The target is ribonuclease T1 from Glomerellales.

Target sequence: MHLGAAIIAALSLTGYAFPRQRPGYVRMLPRANDTEISCGQTEYTLTEVRSAADAACQHVEDGTTAGSSSYPHTYRNQEGFDFNGVEGPFVEFPMKTSGVYKGGKPGADRVIINEKCVLAGQITHTGANGNAFVGCEGTS

Starting minibinder sequence: MTEEEKFEKLAKEFYKLYDKLADLVYKKGIEKLSKEEQELFAKLMYLIREQGDEKEIRKYFKKLKELYEKMKNQ

The predicted pose of the binder on its target:
């Protein structure tokens, strides 16, 4: 029924419920592709990226860091990534193929989220000079 | 409290103070730092980003406090 479709659309426009987010759950940007991304020669599945981002989000919400580490901590984007328009403030958190970072040496790769737990991108020291970062595949 | 827990507490105090210093530095402009102070700030950033060990954290904590107080009072 054409009238029923119009009524449904009107009701969806008035749906002003606060989204109930699970603690530590990161909102993913829409991507059609779920293949691996590369940081230097290290490839990460979407699951690995999401797991790191979710852990970062949980720490941000709890006001904690992993073990005795500084992570997550503020990433001030001095490198000037546009992050597909995701706005800061940002935090960085180590990303590893061995599992979710729990402390210790962070390695080269990071996931970046903002304060609303939106995934901004992935960056790496691999291929960068000194303390700098370059974007992993798909991050500019 | 274990030695690991004592270091964890010390390190988190260091990280928190660095975060405050970095906010001041970027708000006021990095050019307000002398060349020597810019080098110190870069070293502090390295310790945050690369997980400086206990020896390094303790060595630089006083310098971090002093730079923070200077920037706070400008």
């Amino acid at each position: 029924m054409h009238l029923g479709a119009a009524i449904i659309a009107a009701l969806s426009l008035t749906g002003y419920a606060f989204p109930r987010q699970r603690p530590g759950y990161v909102r993913m940007l829409p991507r059609a592709n779920d293949t691996e991304i590369s940081c230097g020669q290290t490839e990460y599945t979407l699951t690995e990226v999401r797991s790191a981002a979710d852990a970062a989000c949980q720490h941000v919400e709890d006001g904690t860091t992993a073990g005795s580490s500084s992570y997550p901590h503020t990433y001030r984007n001095q490198e000037g990534f546009d992050f597909n328009g995701v706005e800061g403030p940002f935090v960085e958190f180590p990303m590893k193929t061995s599992g979710v970072y729990k402390g210790g040496k962070p390695g080269a790769d990071r996931v970046i989220i903002n304060e609303k737990c939106v995934l901004a991108g992935q960056i790496t020291h691999t291929g960068a000079n000194g303390n700098a970062f370059v974007g992993c595949e798909g991050t500019s | 409290m274990t030695e690991e827990e004592k270091f964890e507490k010390l390190a988190k105090e260091f990280y928190k103070l660095y975060d405050k210093l970095a906010d001041l530095v970027y708000k006021k402009g990095i050019e307000k730092l002398s060349k020597e102070e810019q080098e110190l700030f870069a070293k502090l950033m390295y310790l945050i980003r690369e997980q400086g060990d206990e020896k390094e954290i303790r060595k630089y904590f006083k310098k971090l406090k002093e730079l923070y107080e200077k920037m706070k009072n400008q």

All structures and binding outcomes described here are predictions drawn from computer models of the interface, and none has been measured.

The first mutant, E8L, is predicted to be a far worse binder than the starting design, which remains the current lead. In the lead, E8 lies in the binder's first helix and rests against target S68. With leucine there, the complex cannot be modelled with confidence, so the new contacts are unknown. A polar side chain may suit this serine-rich target loop better than a hydrocarbon one, although the modest original contact does not explain so large an effect.

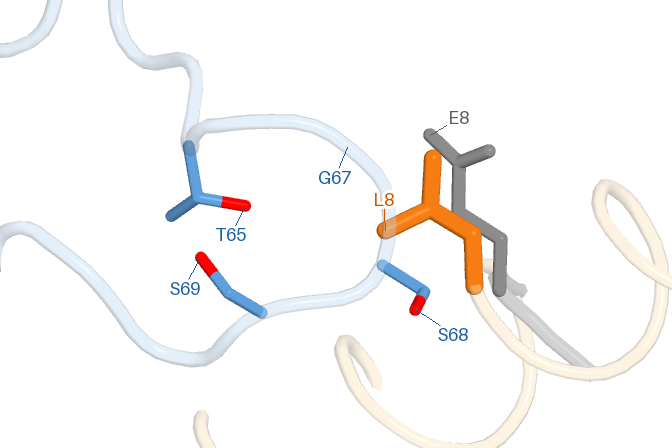
E8L overlaid on the lead's pose near target T65, G67, S68 and S69, with the old side chain in gray, the new one in orange and target residues in blue. Throughout, dashed lines are the polar contacts of just the one model drawn; the description keeps to bonds found in a majority of the models.

Applied to the current lead, Y26D is predicted to disfavor binding and is not kept. Binder Y26, farther along the first helix, lies against target R76 and Q78, and the mutant has no reliable placement on the target. Aspartate could in principle pair with the arginine, but it is much shorter than tyrosine and lacks its flat face. The result suggests that ring packing is worth more here than an added negative charge.

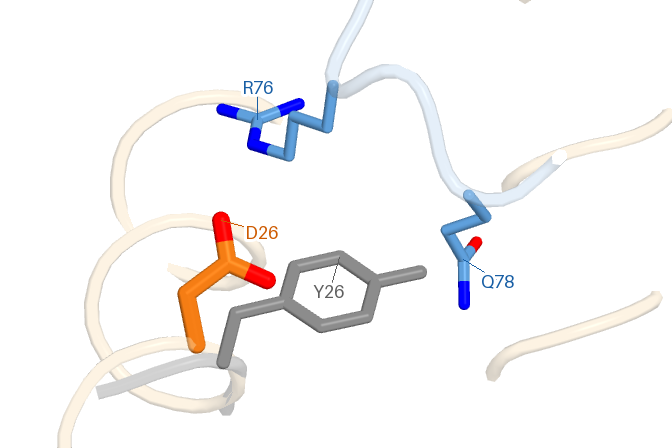
Y26D overlaid on the lead's pose, with target R76 and Q78.

The binder with Y15K should bind much less avidly than the current lead. In the middle of the first helix, Y15 packs against target S69 and S70 and forms a hydrogen bond with the backbone of target S68. How the lysine mutant would dock is uncertain. A flexible, charged chain is probably a poor substitute for a rigid ring lying across this loop.

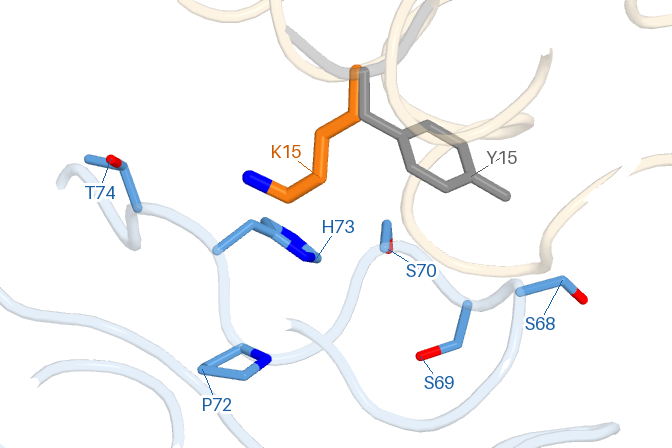
Y15K overlaid on the lead's pose, with target S68, S69, S70, P72, H73 and T74.

Bearing Q51R, the binder is expected to bind far less strongly. Q51 sits in the loop after the binder's second helix, where it packs against target S69, Y71 and P106 and hydrogen-bonds to both the backbone and side chain of target S70. Modelling yields no trustworthy complex for the mutant. Glutamine's neutral amide can donate and accept hydrogen bonds, whereas the longer, charged arginine side chain only donates them and may not fit the same space.

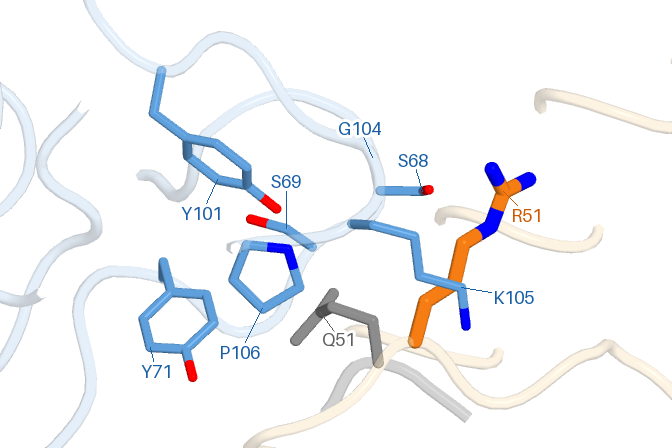
Q51R overlaid on the lead's pose, with target S68, S69, Y71, Y101, G104, K105 and P106.

The A22P mutant is predicted to be a much poorer binder than the current lead. Binder A22 touches target R76 from the first helix, between D19 and D23, binder residues that both form salt bridges with that arginine. No dependable binding arrangement emerges with proline. Because proline lacks the amide hydrogen needed within a helix, it probably distorts the segment that holds R76.

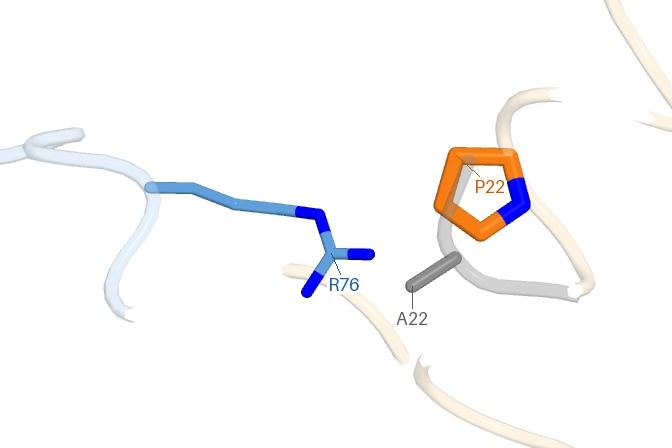
A22P, shown with target R76.

In the second helix, I48V is predicted to favor binding, and this mutant becomes the current lead. Like the isoleucine, binder V48 packs against target H73 and makes a backbone hydrogen bond to target S70. Elsewhere, binder Y15 loses its hydrogen bond to the backbone of target S68. Valine keeps the branched, nonpolar character with one carbon fewer, but the contacts do not reveal why it fares better.

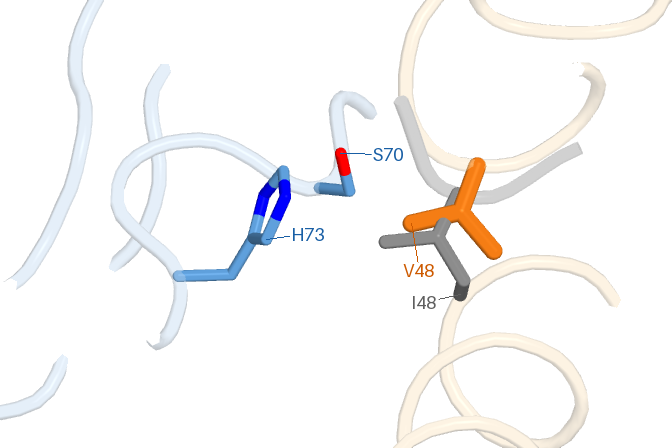
I48V, shown with target S70 and H73.

With Y46H added, the binder should bind far more avidly than the current lead, and the mutation is carried forward alongside I48V. Position 46 is in the second helix, and both tyrosine and histidine only graze target N131. A smaller, more polar ring may sit more comfortably at this edge of the interface, but no contact change accounts for the large gain.

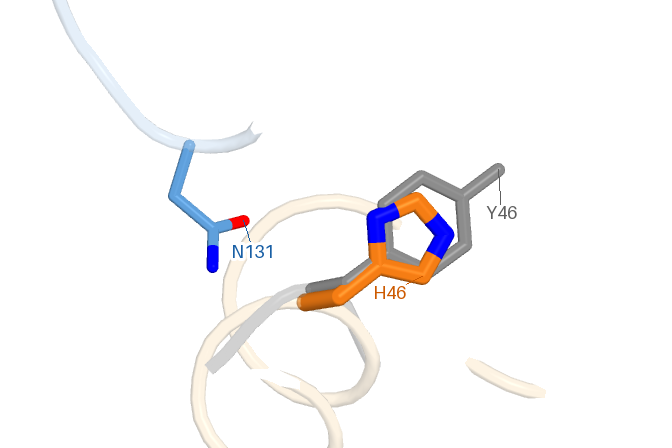
Y46H, shown with target N131.

Carrying E50W, the binder is predicted to bind much less strongly than the current lead. At the end of the second helix, E50 forms a salt bridge with target R110 and a backbone hydrogen bond to target K105. Tryptophan gives up both and instead lies against target G107, A108 and H125, while binder Q51 gains contact with target P106. The added packing apparently cannot replace polar pairing in this positively charged part of the target.

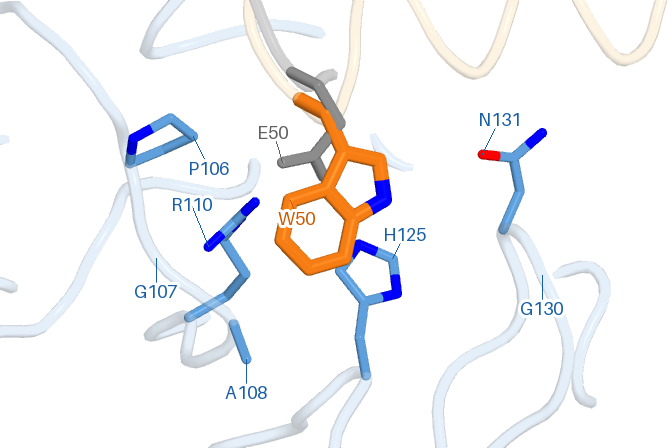
E50W, shown with target P106, G107, A108, R110, H125, G130 and N131.

The Q51M mutant is modelled as a worse binder than the current lead. In this lead, Q51 packs against target S69 and Y71, hydrogen-bonds to the backbone and side chain of target S70, and reaches target K105 through a backbone hydrogen bond. Methionine retains only the contact with S69, and binder V48 also loses its packing on target H73. Since methionine is close to glutamine in length, the loss points to the amide itself as the useful feature.

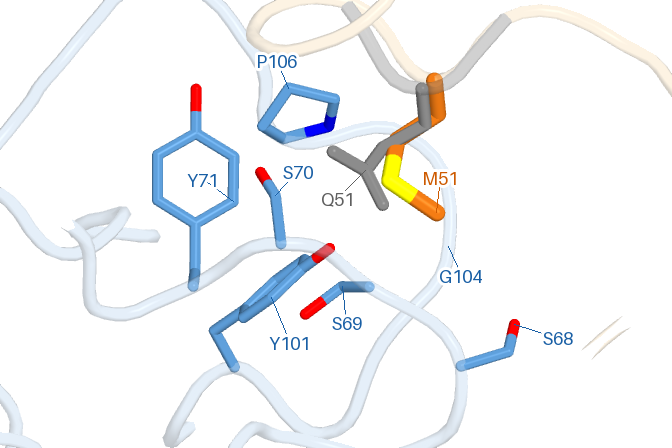
Q51M, shown with target S68, S69, S70, Y71, Y101, G104 and P106.

Applied to the current lead, A22W is predicted to disfavor binding sharply. The binder's alanine fits against target R76, but the tryptophan mutant cannot be placed on the target with any certainty. Although aromatic rings often stack well on arginine, an indole here may crowd a residue already surrounded by binder D19, D23 and Y26.

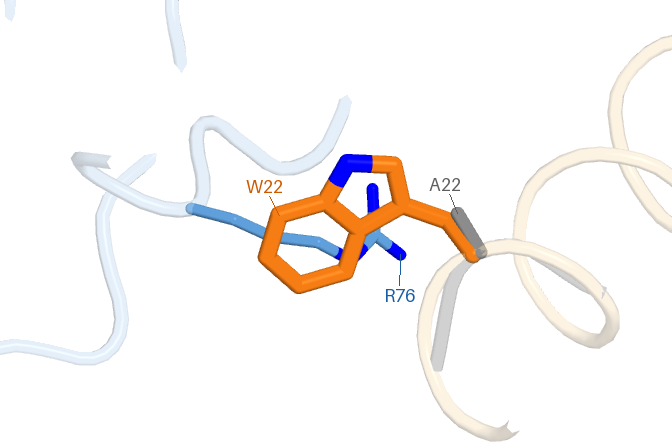
A22W overlaid on the lead's pose, with target R76.

The binder with R49D should bind more avidly than the current lead, which it replaces, now carrying Y46H+I48V+R49D. From the second helix, R49 forms a salt bridge with target E92, hydrogen-bonds to the backbone of target N131 and packs against target F133. Aspartate loses these contacts but keeps the backbone hydrogen bond to target Y71. Its side chain forms a salt bridge with target R110, hydrogen-bonds to target Y71 and H125, and packs against H125.

The charge reversal has costs, as binder D49 lies near the like charge of target E92 and binder E50 loses its own salt bridge with R110. The net gain suggests that the target's cluster of hydrogen-bond donors suits a short carboxylate well enough to outweigh both.

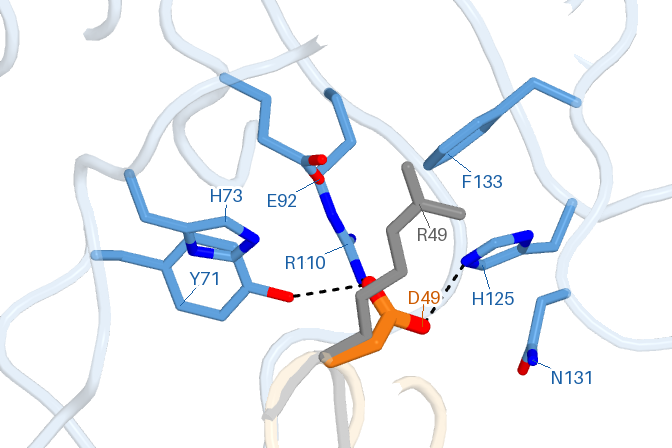
R49D, shown with target Y71, H73, E92, R110, H125, N131 and F133.

Bearing V48S, the binder is expected to bind less strongly than the new lead. Serine preserves the backbone hydrogen bond to target S70 but no longer packs against target H73, and binder D19 loses its hydrogen bond to target T74. A small, polar side chain seems to offer too little surface to cover the histidine ring.

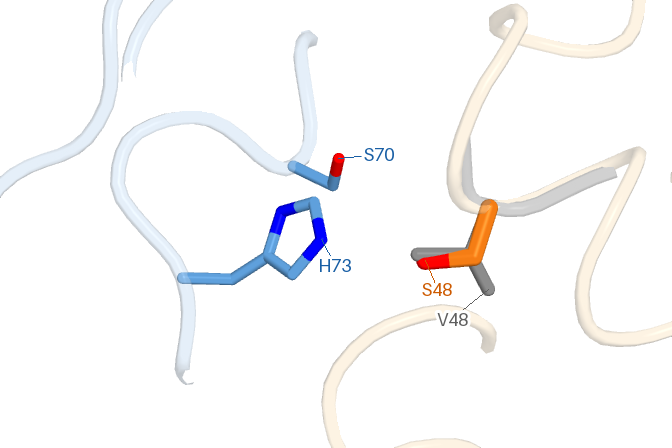
V48S, shown with target S70 and H73.

The V48L mutant is predicted to be about as good a binder as the current lead, which keeps its valine. Leucine maintains the backbone hydrogen bond to target S70 and the packing on target H73, and it also packs against S70. Binder E50 and Q51, however, lose their backbone hydrogen bonds to target K105, and these changes may roughly cancel. Leucine's tolerance also suggests that smaller size alone does not explain the earlier gain over isoleucine.

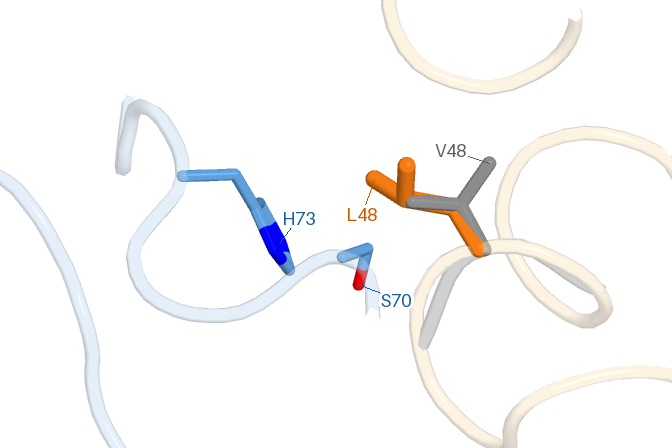
V48L, shown with target S70 and H73.

At the same position, V48K is predicted to disfavor binding heavily. Lysine keeps the backbone hydrogen bond to target S70 and, like leucine, packs against target S70 and H73. Binder D49 gains a hydrogen bond to H73, and binder Q51 gains packing and a hydrogen bond at target G104. Binder D19, however, loses its hydrogen bond to target T74 and both its backbone hydrogen bond and its salt bridge with target R76. The long, charged chain may shift the binder in a way that costs more along the first helix than it recovers nearby.

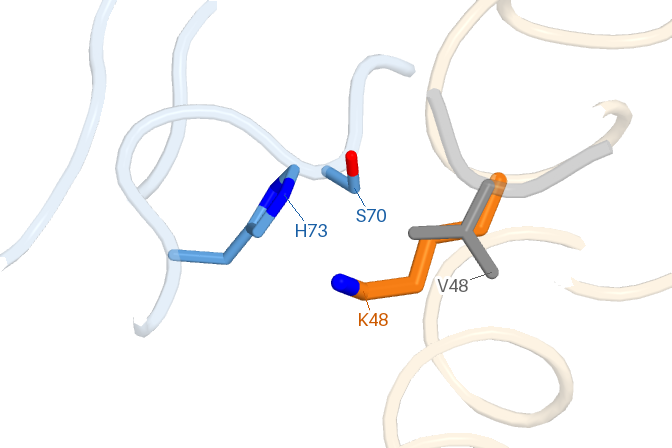
V48K, shown with target S70 and H73.

The binder with A22V should bind far less avidly than the current lead. Valine touches target R76 as alanine does, but binder D19 loses its hydrogen bond to target T74 and its backbone hydrogen bond to R76. Valine branches right beside the backbone and is less suited to a helix than alanine, so it may disturb the close approach that D19 needs.

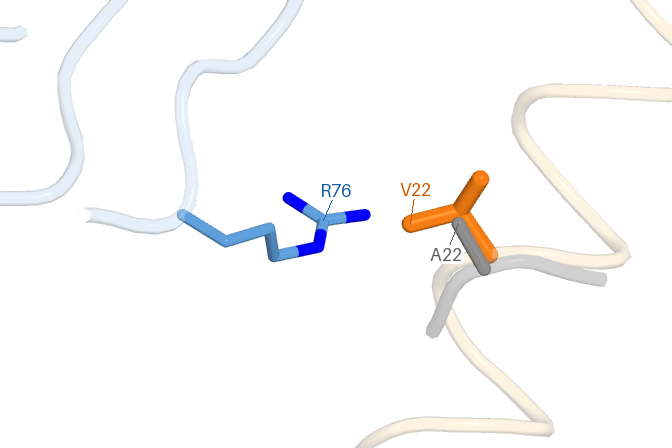
A22V, shown with target R76.

With Y15L, the binder is predicted to bind much less strongly. In the current lead, Y15 packs against target S69 and S70 without its original hydrogen bond, and the leucine mutant gives no convincing model of the complex. Taken with the lysine result, this suggests that the broad aromatic ring matters and that hydrophobicity alone is not enough.

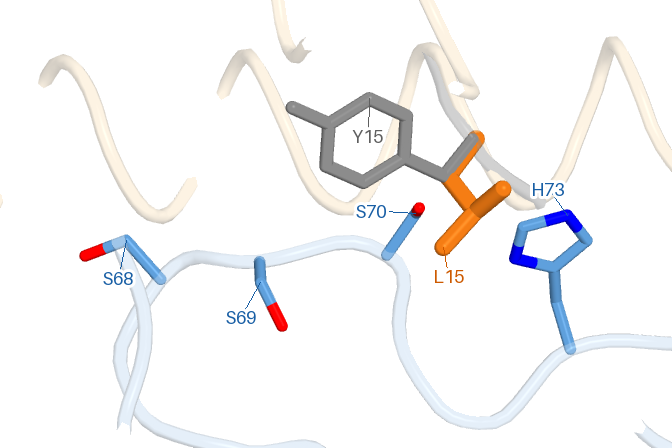
Y15L overlaid on the lead's pose, with target S68, S69, S70 and H73.

The A22Q mutant is modelled as roughly equal to the current lead in binding, and alanine is retained. Glutamine keeps the packing against target R76 and adds a hydrogen bond to it, with no clear net benefit. The position can therefore take a longer residue. Unlike proline, tryptophan or valine, glutamine is both slender and comfortable in a helix, which may be why it is accommodated.

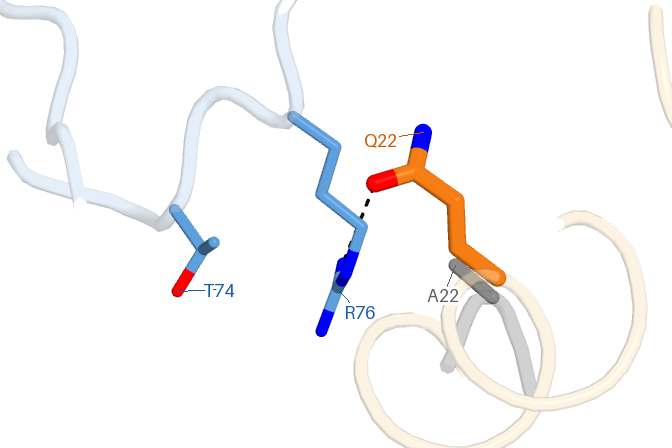
A22Q, shown with target T74 and R76.

Applied to the current lead, A11L is predicted to disfavor binding. Position 11, in the first helix, makes only marginal contact with target S68 as either alanine or leucine. The losses appear elsewhere: binder K12 no longer packs against S68, binder D49 no longer packs against target H125, and binder E50 loses its backbone hydrogen bond to target K105. The added bulk may alter how the binder's helices sit together or against the target.

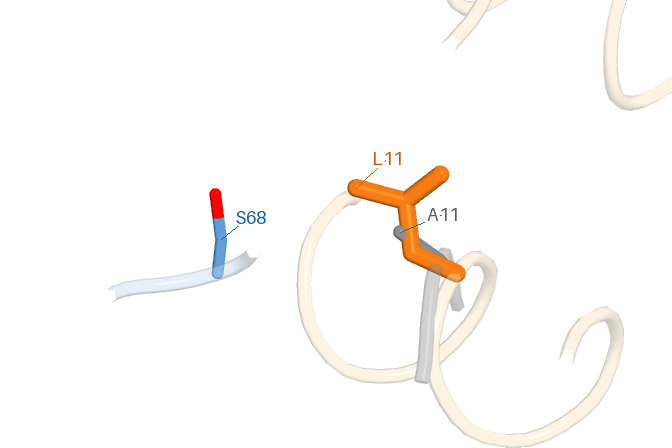
A11L, shown with target S68.

The binder with Q51D should bind less avidly than the current lead. Aspartate touches only target G104, giving up glutamine's packing on target S69 and Y71 and its hydrogen bonds to target S70 and K105. It is shorter and its carboxylate cannot donate a hydrogen bond. Together with the arginine and methionine results, this suggests that the site needs both the reach and the neutral amide of glutamine.

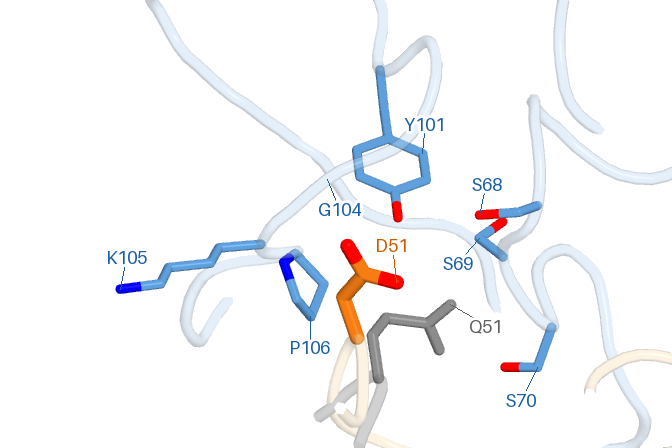
Q51D, shown with target S68, S69, S70, Y101, G104, K105 and P106.

The best design overall is Y46H+I48V+R49D. Its interface is modelled with confidence, and it is predicted to bind far better than the starting design.

Final sequence: MTEEEKFEKLAKEFYKLYDKLADLVYKKGIEKLSKEEQELFAKLMHLVDEQGDEKEIRKYFKKLKELYEKMKNQ

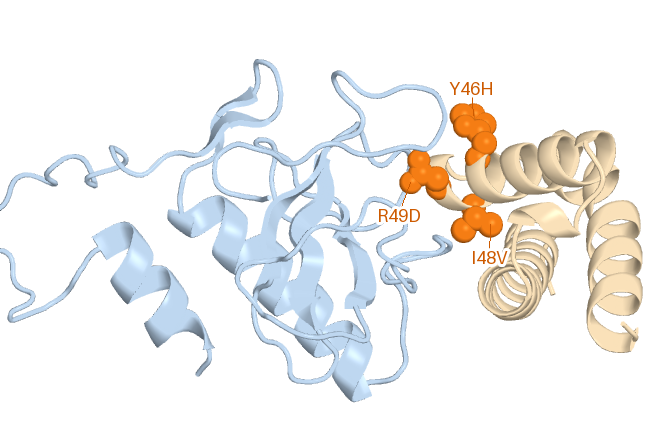
The whole final complex, with the target in pale blue, the binder in pale orange and the side chains that differ from the start as orange spheres.

Along the binder's first helix, the predictions favor keeping glutamate at 8 and tyrosine at 15 against the target's S68–S70 loop, with a small alanine at 11. Target R76 is held by binder D19 and D23 and by the ring of Y26, and position 22 beside them suits alanine or glutamine. Binder K12 hydrogen-bonds to target T65 and G67, but it, D19 and D23 were not themselves varied.

On the second helix and the following loop, the predictions favor histidine over tyrosine at 46, nonpolar valine or leucine at 48 against target H73, and aspartate at 49 facing target Y71, R110 and H125. They also favor keeping glutamate at 50, and glutamine at 51 for hydrogen bonding to target S70. They argue against replacing the tyrosines at 15 and 26 with non-aromatic residues, and against leucine at 8 or 11, proline, valine or tryptophan at 22, serine or lysine at 48, and tryptophan at 50. New contacts are not enough in themselves, and the weaker mutants often lose existing ones elsewhere, notably those of binder D19 with target T74 and R76.